# Fitting a nanobody to a fungal SCP2 domain

The site on this fungal SCP2 domain-containing protein poses two chemical problems at once. Its helices and strands present leucine, isoleucine, methionine and phenylalanine side chains, which favor burial away from water. Beside them lie polar side chains and loop backbone, which need hydrogen-bond partners. The binder, a 116-residue nanobody, had to accommodate both with its three binding loops, CDR1, CDR2 and CDR3.

Target sequence: MSVSVDGFKSSLAFSQLKVGIDGLSATEKQAMVKQTGAVFEFLVKNAAGAQQAWTLDLKNQAGLTLEKGEVTKEAGAKPDITISVKDEDFVALAQGKLNGQKAFMSGKIKVKGAVMLATSKYN

Starting nanobody: QVQLVESGGGLVQPGGRLRLSCAASGFTGLIYRMQWYRQSPGTERELVAAINLLIGTTDYGDSVKGRFTISRDNAKTTVYLEMNSLKPEDTATYYCSAQGIISQYWGRGTQVTVSS

Predicted structure:
Amino acid sequence: MSVSVDGFKSSLAFSQLKVGIDGLSATEKQAMVKQTGAVFEFLVKNAAGAQQAWTLDLKNQAGLTLEKGEVTKEAGAKPDITISVKDEDFVALAQGKLNGQKAFMSGKIKVKGAVMLATSKYN
Amino acid sequence: QVQLVESGGGLVQPGGRLRLSCAASGFTGLIYRMQWYRQSPGTERELVAAINLLIGTTDYGDSVKGRFTISRDNAKTTVYLEMNSLKPEDTATYYCSAQGIISQYWGRGTQVTVSS
Repeated sequence: MSVSVDGFKSSLAFSQLKVGIDGLSATEKQAMVKQTGAVFEFLVKNAAGAQQAWTLDLKNQAGLTLEKGEVTKEAGAKPDITISVKDEDFVALAQGKLNGQKAFMSGKIKVKGAVMLATSKYN
Repeated sequence: QVQLVESGGGLVQPGGRLRLSCAASGFTGLIYRMQWYRQSPGTERELVAAINLLIGTTDYGDSVKGRFTISRDNAKTTVYLEMNSLKPEDTATYYCSAQGIISQYWGRGTQVTVSS
């Protein structure tokens, strides 16, 4: 299933992420799930003011799904953490041109939910 | 707690090569990017190379592009830096860094010295 949405520059990064996850072996997926154990929701807002969500499941089965505004989300995993970001900032984060810690401190990304899972500092 | 341990530094002649390793442990939560930075005395740390652990994309500083290669062990949280055609200006302490969504972790560094 495609995770690309017209009007969102982030679509390329999410498409690459999906290809990467789908290409992992069962052992690699299990390790990622064990290490992370969380469902992430990315709320991305583009320059036109439209908002789109992607869900990265690293708790149940490693996978990336697209949540469209006009498509009702099936009953599924609730996110443990929600990350809100502008489309351009998400692309910059994926490219490494924007540091995630600095982006959080400056308010370029907003984090809701299980913040400790996002930091990996103390368990 | 996340711990990053660099190894593989040393003294090498100009034109030589080295391979640095960074072994990461103690991760809980999402670490999606790992990087190598370097710093010479009196300078700011500069990005050398980075790899996105989820999608595999890489990025390099302009001064090392084409000479250095970052890679990872697919089954582990270990990254490598292959350094070829080393120059005296590559002399620095090289630090491994791991990037979580809102956090960043640093290793203690390994010294690379390129000298005749």

Every structure and binding outcome here comes from computational prediction, not measurement. Residues are numbered sequentially along each chain, without an antibody numbering scheme. In each round a script edited the best design so far, called the parent.

## Round 1: Gly29Arg

Gly29, in the binder's CDR1, made a backbone-to-backbone hydrogen bond with the target's helical Gln35. With Gly29Arg adopted, the binder was predicted to bind far more loosely. The variant could not be placed with confidence. Such a close backbone approach probably left little room for arginine.

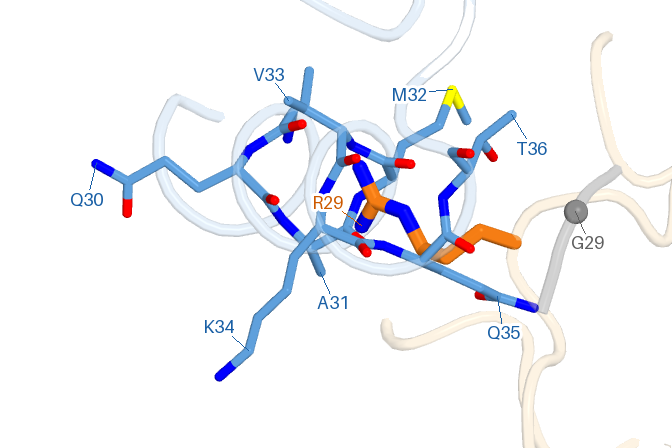
Gly29Arg on the parent's pose near target Met32, Gln35 and Thr36, with the old side chain gray, the new one orange and target residues blue. Throughout, dashed lines are the polar contacts of just the one model drawn; the text follows the consensus of the predictions, so the two can differ.

## Round 2: Leu30Ile and Ile102Leu

The binder's Leu30 rested on target Phe40, while Ile102 in CDR3 lay against target Phe104, Ile109, Ala118 and Thr119. Relative to the parent, these edits made a much poorer predicted binder, with no reliable pose. Both only moved a branch point, suggesting that shape mattered at one or both positions.

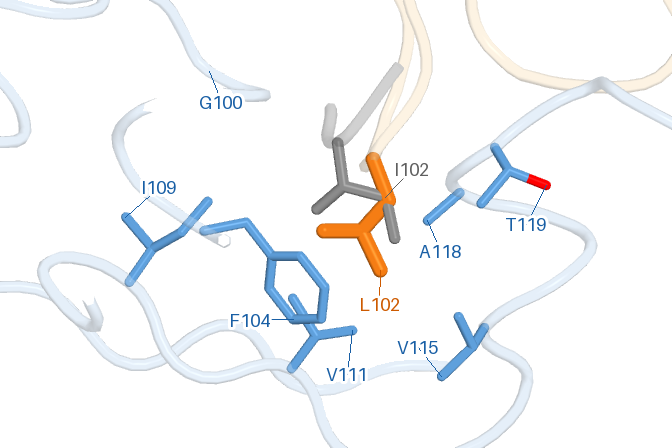
Ile102Leu on the parent's pose, among target Phe104, Ile109, Ala118 and Thr119.

## Round 3: Ile101Trp

Ile101 in CDR3 touched Phe40 and Ile83 on the target's strands. For Ile101Trp, the computed verdict was strongly unfavorable, and no convincing complex emerged. Tryptophan kept the hydrophobic character, but its rigid double ring was probably too large for the space.

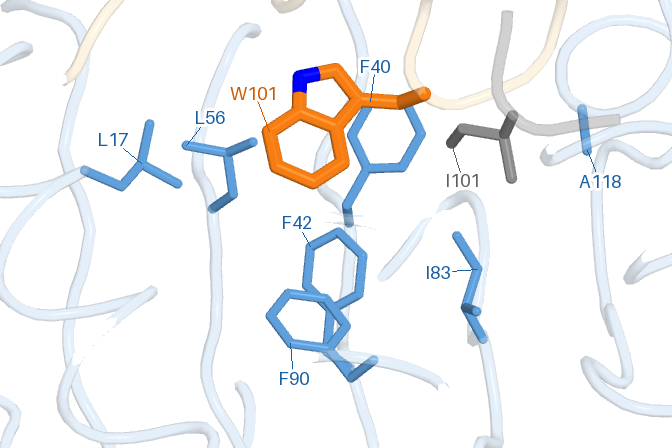
Ile101Trp with target Phe40, Phe42, Leu56 and Ile83.

## Round 4: Leu54Thr and Ser103Lys

Leu54 in CDR2 leaned on the target's helical Leu17 and Met32, and the binder's Ser103 met target Thr119. The variant showed greatly reduced predicted binding, and its placement was uncertain. Threonine may have covered the hydrophobic patch poorly, or lysine may have crowded Thr119.

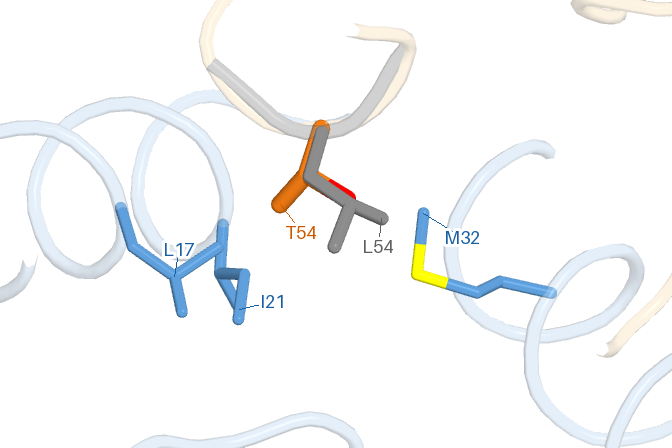
Leu54Thr on the parent's pose, beside target Leu17, Ile21 and Met32.

## Round 5: Phe27Gly

Phe27 in CDR1 only grazed target Gln35. With the binder carrying Phe27Gly, the complex was expected to be less stable. No dependable pose was found, which so faint a contact hardly explains. The ring may have supported CDR1 itself, whereas glycine would loosen it.

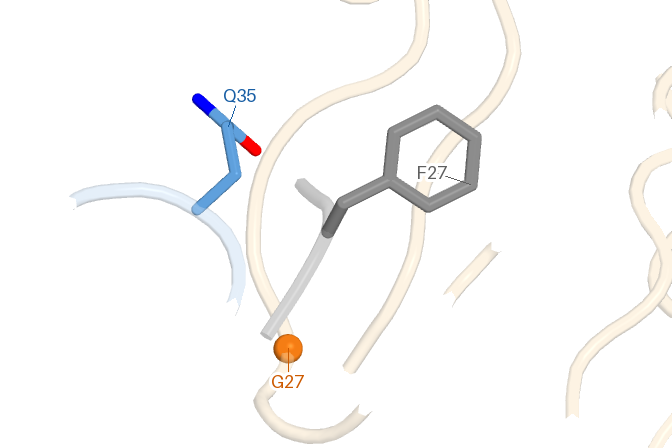
Phe27Gly beside target Gln35.

## Round 6: Ile55Asn and Tyr105His

Ile55 in CDR2 contacted target Gln16 and Leu17. Tyr105 in CDR3 lay against target Ser120 and hydrogen-bonded to the backbone of Thr119 and Ser120. With these edits, the modelled association seemed to deteriorate sharply, leaving the pose unresolved. Asparagine's polarity beside Leu17 or histidine's shorter reach could each have been responsible.

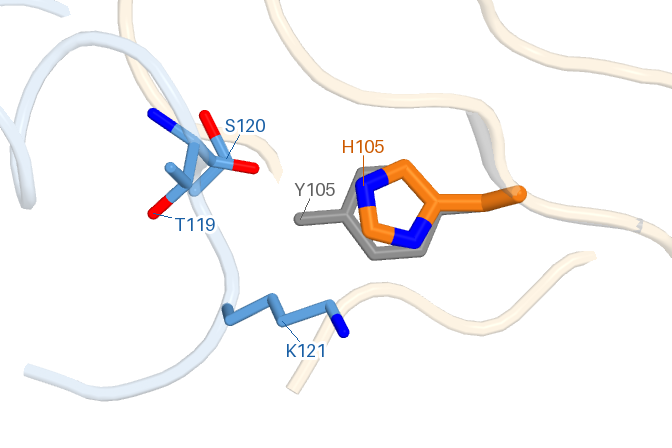
Tyr105His on the parent's pose, with target Thr119, Ser120 and Lys121.

## Round 7: Gln104Asp

The binder's Gln104 hydrogen-bonded to Asn99 in a target loop. Once Gln104Asp was introduced, predicted binding became much looser, without a trustworthy pose. Aspartate is shorter, negatively charged and unable to donate a side-chain hydrogen bond, any of which might have broken that link.

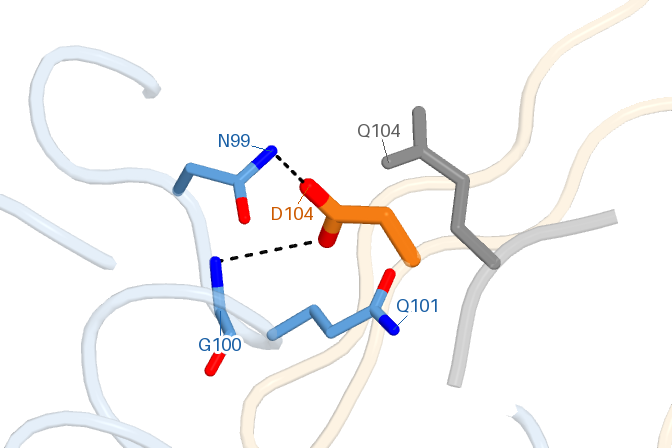
Gln104Asp near target Asn99, Gly100 and Gln101.

## Round 8: Arg33Lys and Leu54Tyr

The binder's Arg33 sat against target Gly96, and Leu54 against target Leu17 and Met32. Compared with the parent, this pair gave a far poorer binder in the prediction, with no settled orientation. Tyrosine may have overfilled the leucine's place, although losing arginine's flat guanidinium group could also have mattered.

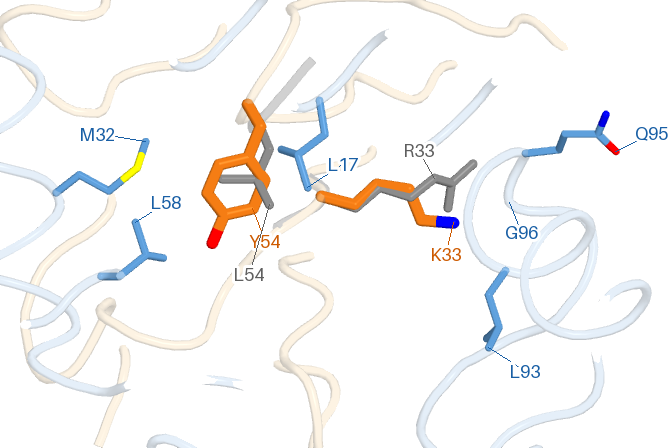
Leu54Tyr and Arg33Lys on the parent's pose, with target Leu17, Met32 and Gly96.

## Round 9: Ile55Met

The binder's Ile55 lay along a target helix at Gln16 and Leu17. For Ile55Met, the predicted verdict was favorable, and the variant became the parent. Methionine touched the same residues, so no new partner explained the gain. Its flexible, unbranched chain may have followed the helix surface more closely.

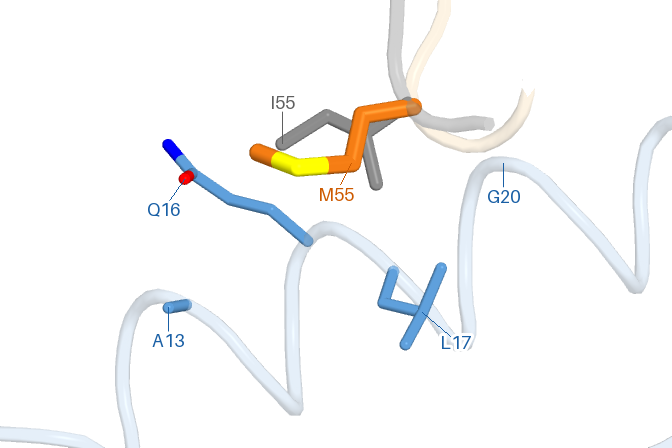
Ile55Met against target Ala13, Gln16, Leu17 and Gly20.

## Round 10: Phe27Asn and Leu30Ile

In the new parent, Phe27 rested against target Gln35, and Leu30 reached target Phe40 and Leu58. The edited binder showed sharply reduced binding in the model and could not be positioned reliably. Leu30Ile had now appeared in two heavy losses, but each time with a companion edit that could share the blame.

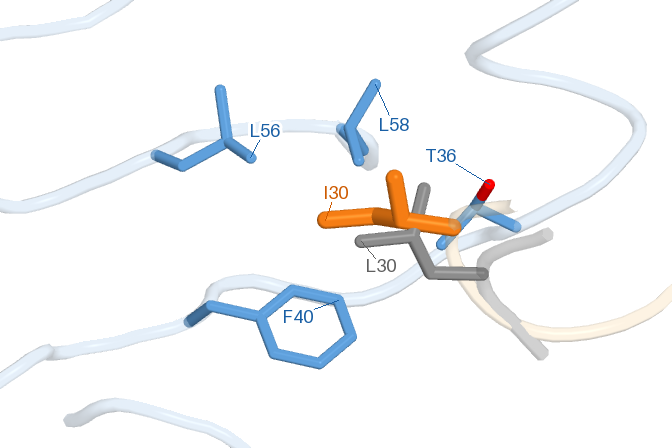
Leu30Ile among target Thr36, Phe40, Leu56 and Leu58.

## Round 11: Ser103Trp

Ser103 in CDR3 adjoined target Thr119. With Ser103Trp in place, the complex was predicted to be less stable. Yet tryptophan contacted both Thr119 and Gln101 of the target, and the binder's Ile102 gained a backbone-to-backbone hydrogen bond with Gln101. These additions do not explain the loss, though accommodating the ring may have strained the loop.

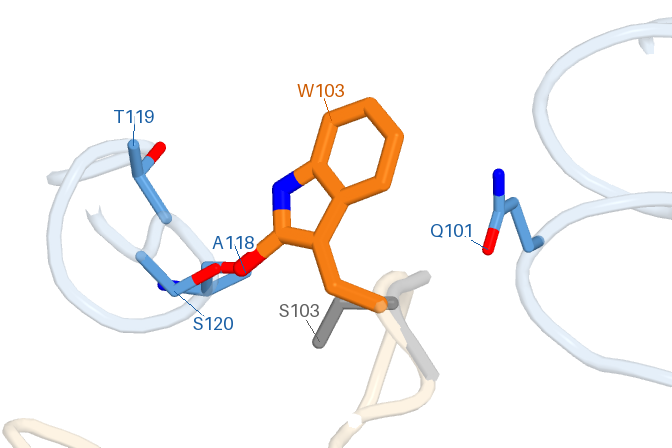
Ser103Trp with target Gln101, Ala118, Thr119 and Ser120.

## Round 12: Leu53Ser

Leu53 in CDR2 just brushed target Met32. With Leu53Ser, the computed association seemed to deteriorate. Serine made no persistent target contact. Meanwhile the binder's Ile101 picked up target Phe42 and Ile102 picked up target Ile109, but the binder's Gln99 lost its hydrogen bond to target Asn99. These changes in CDR3 suggested that Leu53 helped set how the loops sat.

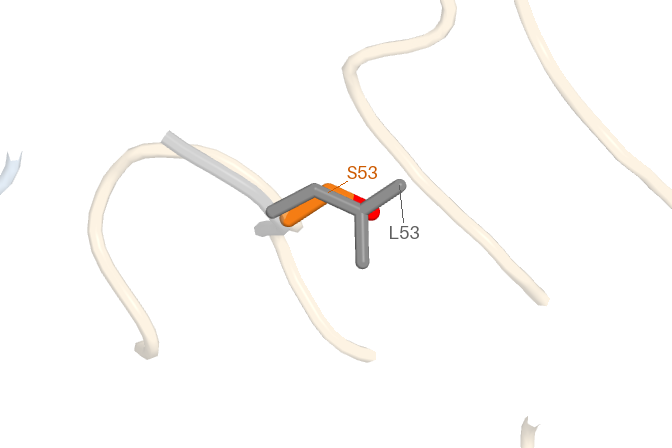
Leu53Ser, with no target residue close enough to be drawn.

## Round 13: Ile102Phe

The binder's Ile102 nestled against target Phe104, Ala118 and Thr119. After Ile102Phe was made, the binder was expected to hold the target far more loosely, and no credible pose remained. An aromatic ring probably needed more room than these neighbors allowed.

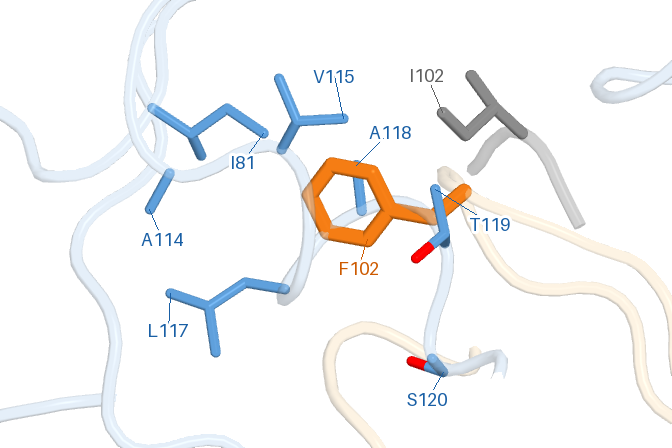
Ile102Phe on the parent's pose, near target Val115, Ala118 and Thr119.

## Round 14: Leu30Ile

Leu30, the binder's contact with target Phe40 and Leu58, was now edited alone. Against the parent, Leu30Ile made a much poorer predicted binder, with an undetermined pose. Isoleucine branches nearer the backbone, which may have spoiled the fit or the loop's conformation. This edit could have accounted for the losses in rounds 2 and 10, though that does not clear its companions.

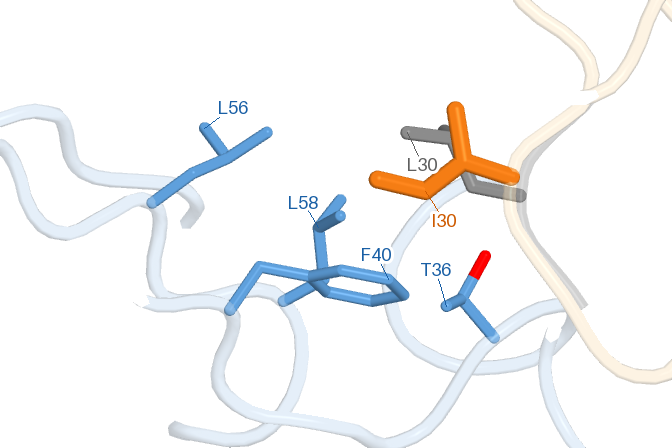
Leu30Ile beside target Phe40, Leu56 and Leu58.

## Round 15: Ile102Thr and Ser103Asn

The binder's Ile102 touched target Phe104, Ala118 and Thr119, and Ser103 also touched Thr119. For this pair the modelled verdict was roughly neutral, and the parent was retained. Thr102 contacted target Phe104 and Val111, while Asn103 skimmed target Gln101, Ala118 and Thr119. Threonine branches at the same carbon as isoleucine and may have preserved enough of its shape, although compensation by asparagine remained possible.

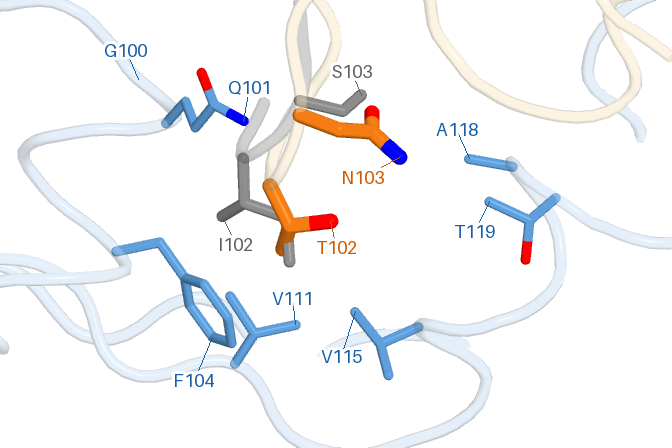
Ile102Thr and Ser103Asn with target Gln101, Phe104, Val111 and Thr119.

## Round 16: Gln99Glu and Gly100Glu

In CDR3, Gln99 hydrogen-bonded to the target's Asn99, while the binder's Gly100 had no consistent contact. The variant showed greatly improved predicted binding and became the parent.

Glu99 only grazed the target's Asn99 and Gly100. Glu100 settled against target Thr119 and Ser120, hydrogen-bonding to both the side chain and backbone of Ser120. In CDR1, Thr28 also gained hydrogen bonds to target Ser120 and the Met116 backbone. A carboxylate accepts bonds readily from hydroxyls and backbone amides, so Glu100 may have anchored this stretch of the target between the two loops. Neither edit was tried alone, however, so the gain belonged to the pair.

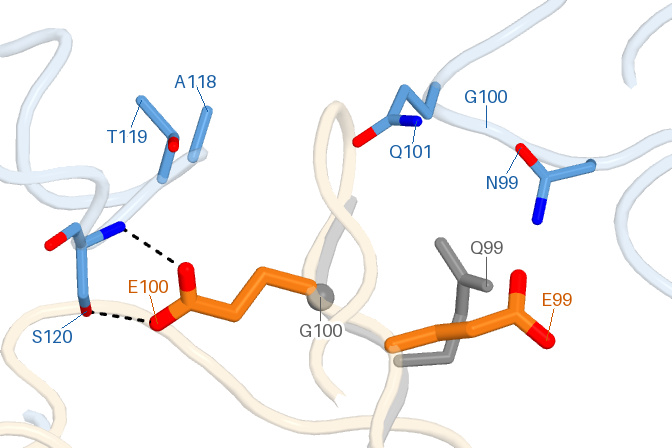
Gly100Glu and Gln99Glu with target Asn99, Gly100, Thr119 and Ser120.

## Round 17: Thr28His and Glu99Tyr

The binder's Thr28 hydrogen-bonded to target Ser120 and the Met116 backbone, while Glu99 lightly touched target Asn99 and Gly100. Given these edits, the complex was computed to be far less stable, with no clear binding mode. Histidine may have been unable to reproduce threonine's short-range bonds, but tyrosine's bulk could also have interfered.

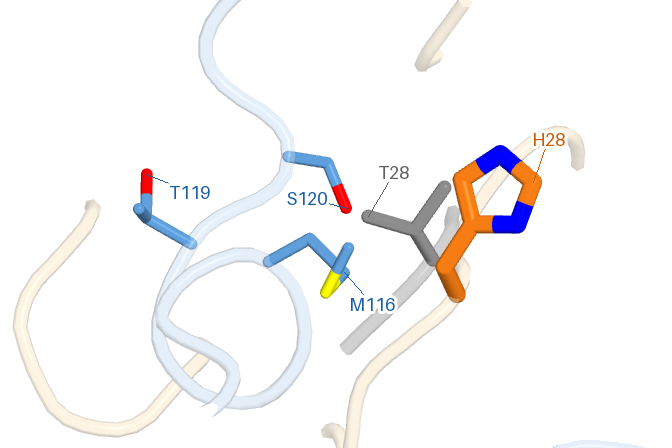
Thr28His on the parent's pose, with target Met116, Thr119 and Ser120.

## Round 18: Tyr105Ser

The binder's Tyr105 now hydrogen-bonded to target Thr119 and the backbone of Ser120 and Lys121, and lay against Lys121. With Tyr105Ser, the predicted association seemed to weaken drastically, and the pose became doubtful. Serine kept a hydroxyl but probably lacked the ring's reach and surface. Shorter reach would also fit the histidine variant in round 6.

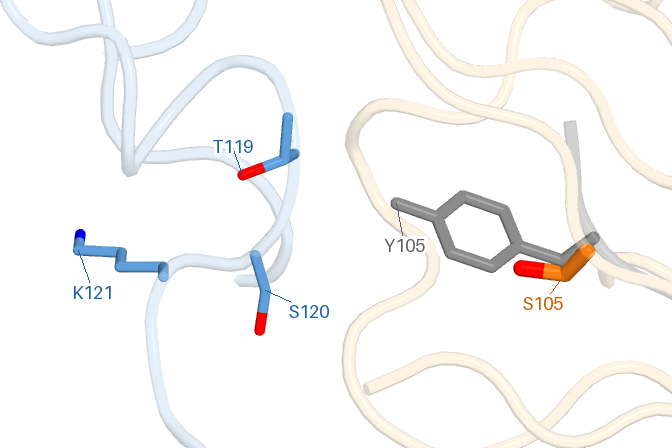
Tyr105Ser beside target Thr119, Ser120 and Lys121.

## The best design

The round 16 variant, carrying Ile55Met, Gln99Glu and Gly100Glu, was the best overall. It had a confidently modelled interface and was predicted to bind far better than the starting nanobody.

Final nanobody: QVQLVESGGGLVQPGGRLRLSCAASGFTGLIYRMQWYRQSPGTERELVAAINLLMGTTDYGDSVKGRFTISRDNAKTTVYLEMNSLKPEDTATYYCSAEEIISQYWGRGTQVTVSS

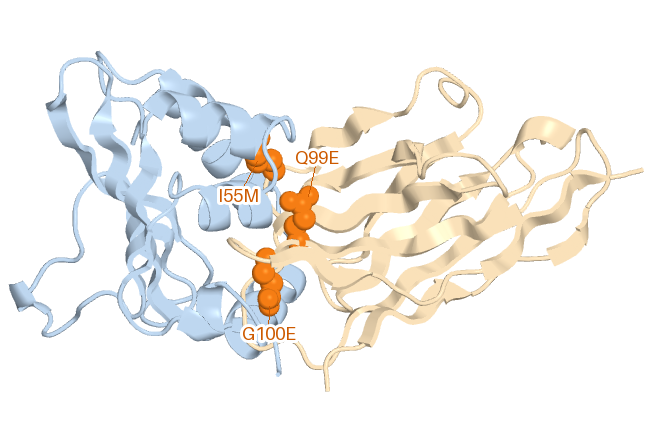
The whole final complex, with the target pale blue, the binder pale orange and the side chains that differ from the start as orange spheres.

## What this target wants from a binder

The predictions favored closely fitted, nonaromatic side chains on the hydrophobic surface. The binder's Leu30 met target Phe40 and Leu58, Ile101 met Phe40, Ile83 and Ala118, and Ile102 met Phe104, Ala118 and Thr119. Threonine at 102 was tolerated alongside Asn103. On the target's helices, Leu54 covered Leu17 and Met32, and methionine was preferred to isoleucine at binder position 55.

They also favored hydrogen bonds along the target's Met116 to Lys121 stretch. The binder's Gly29, Leu30, Ile101 and Ile102 bonded to it through their backbones, while Thr28, Glu100, Ser103 and Tyr105 supplied polar side chains. Glu100 was favored in combination with Glu99. Nearby, Gln104 provided an amide partner for target Asn99.

The models argued against arginine at binder position 29, isoleucine at 30, large rings at 101 to 103, aspartate at 104 and serine at 105. They also discouraged stripping down Phe27 or Leu53, whose light target contacts probably understated their role in shaping the loops.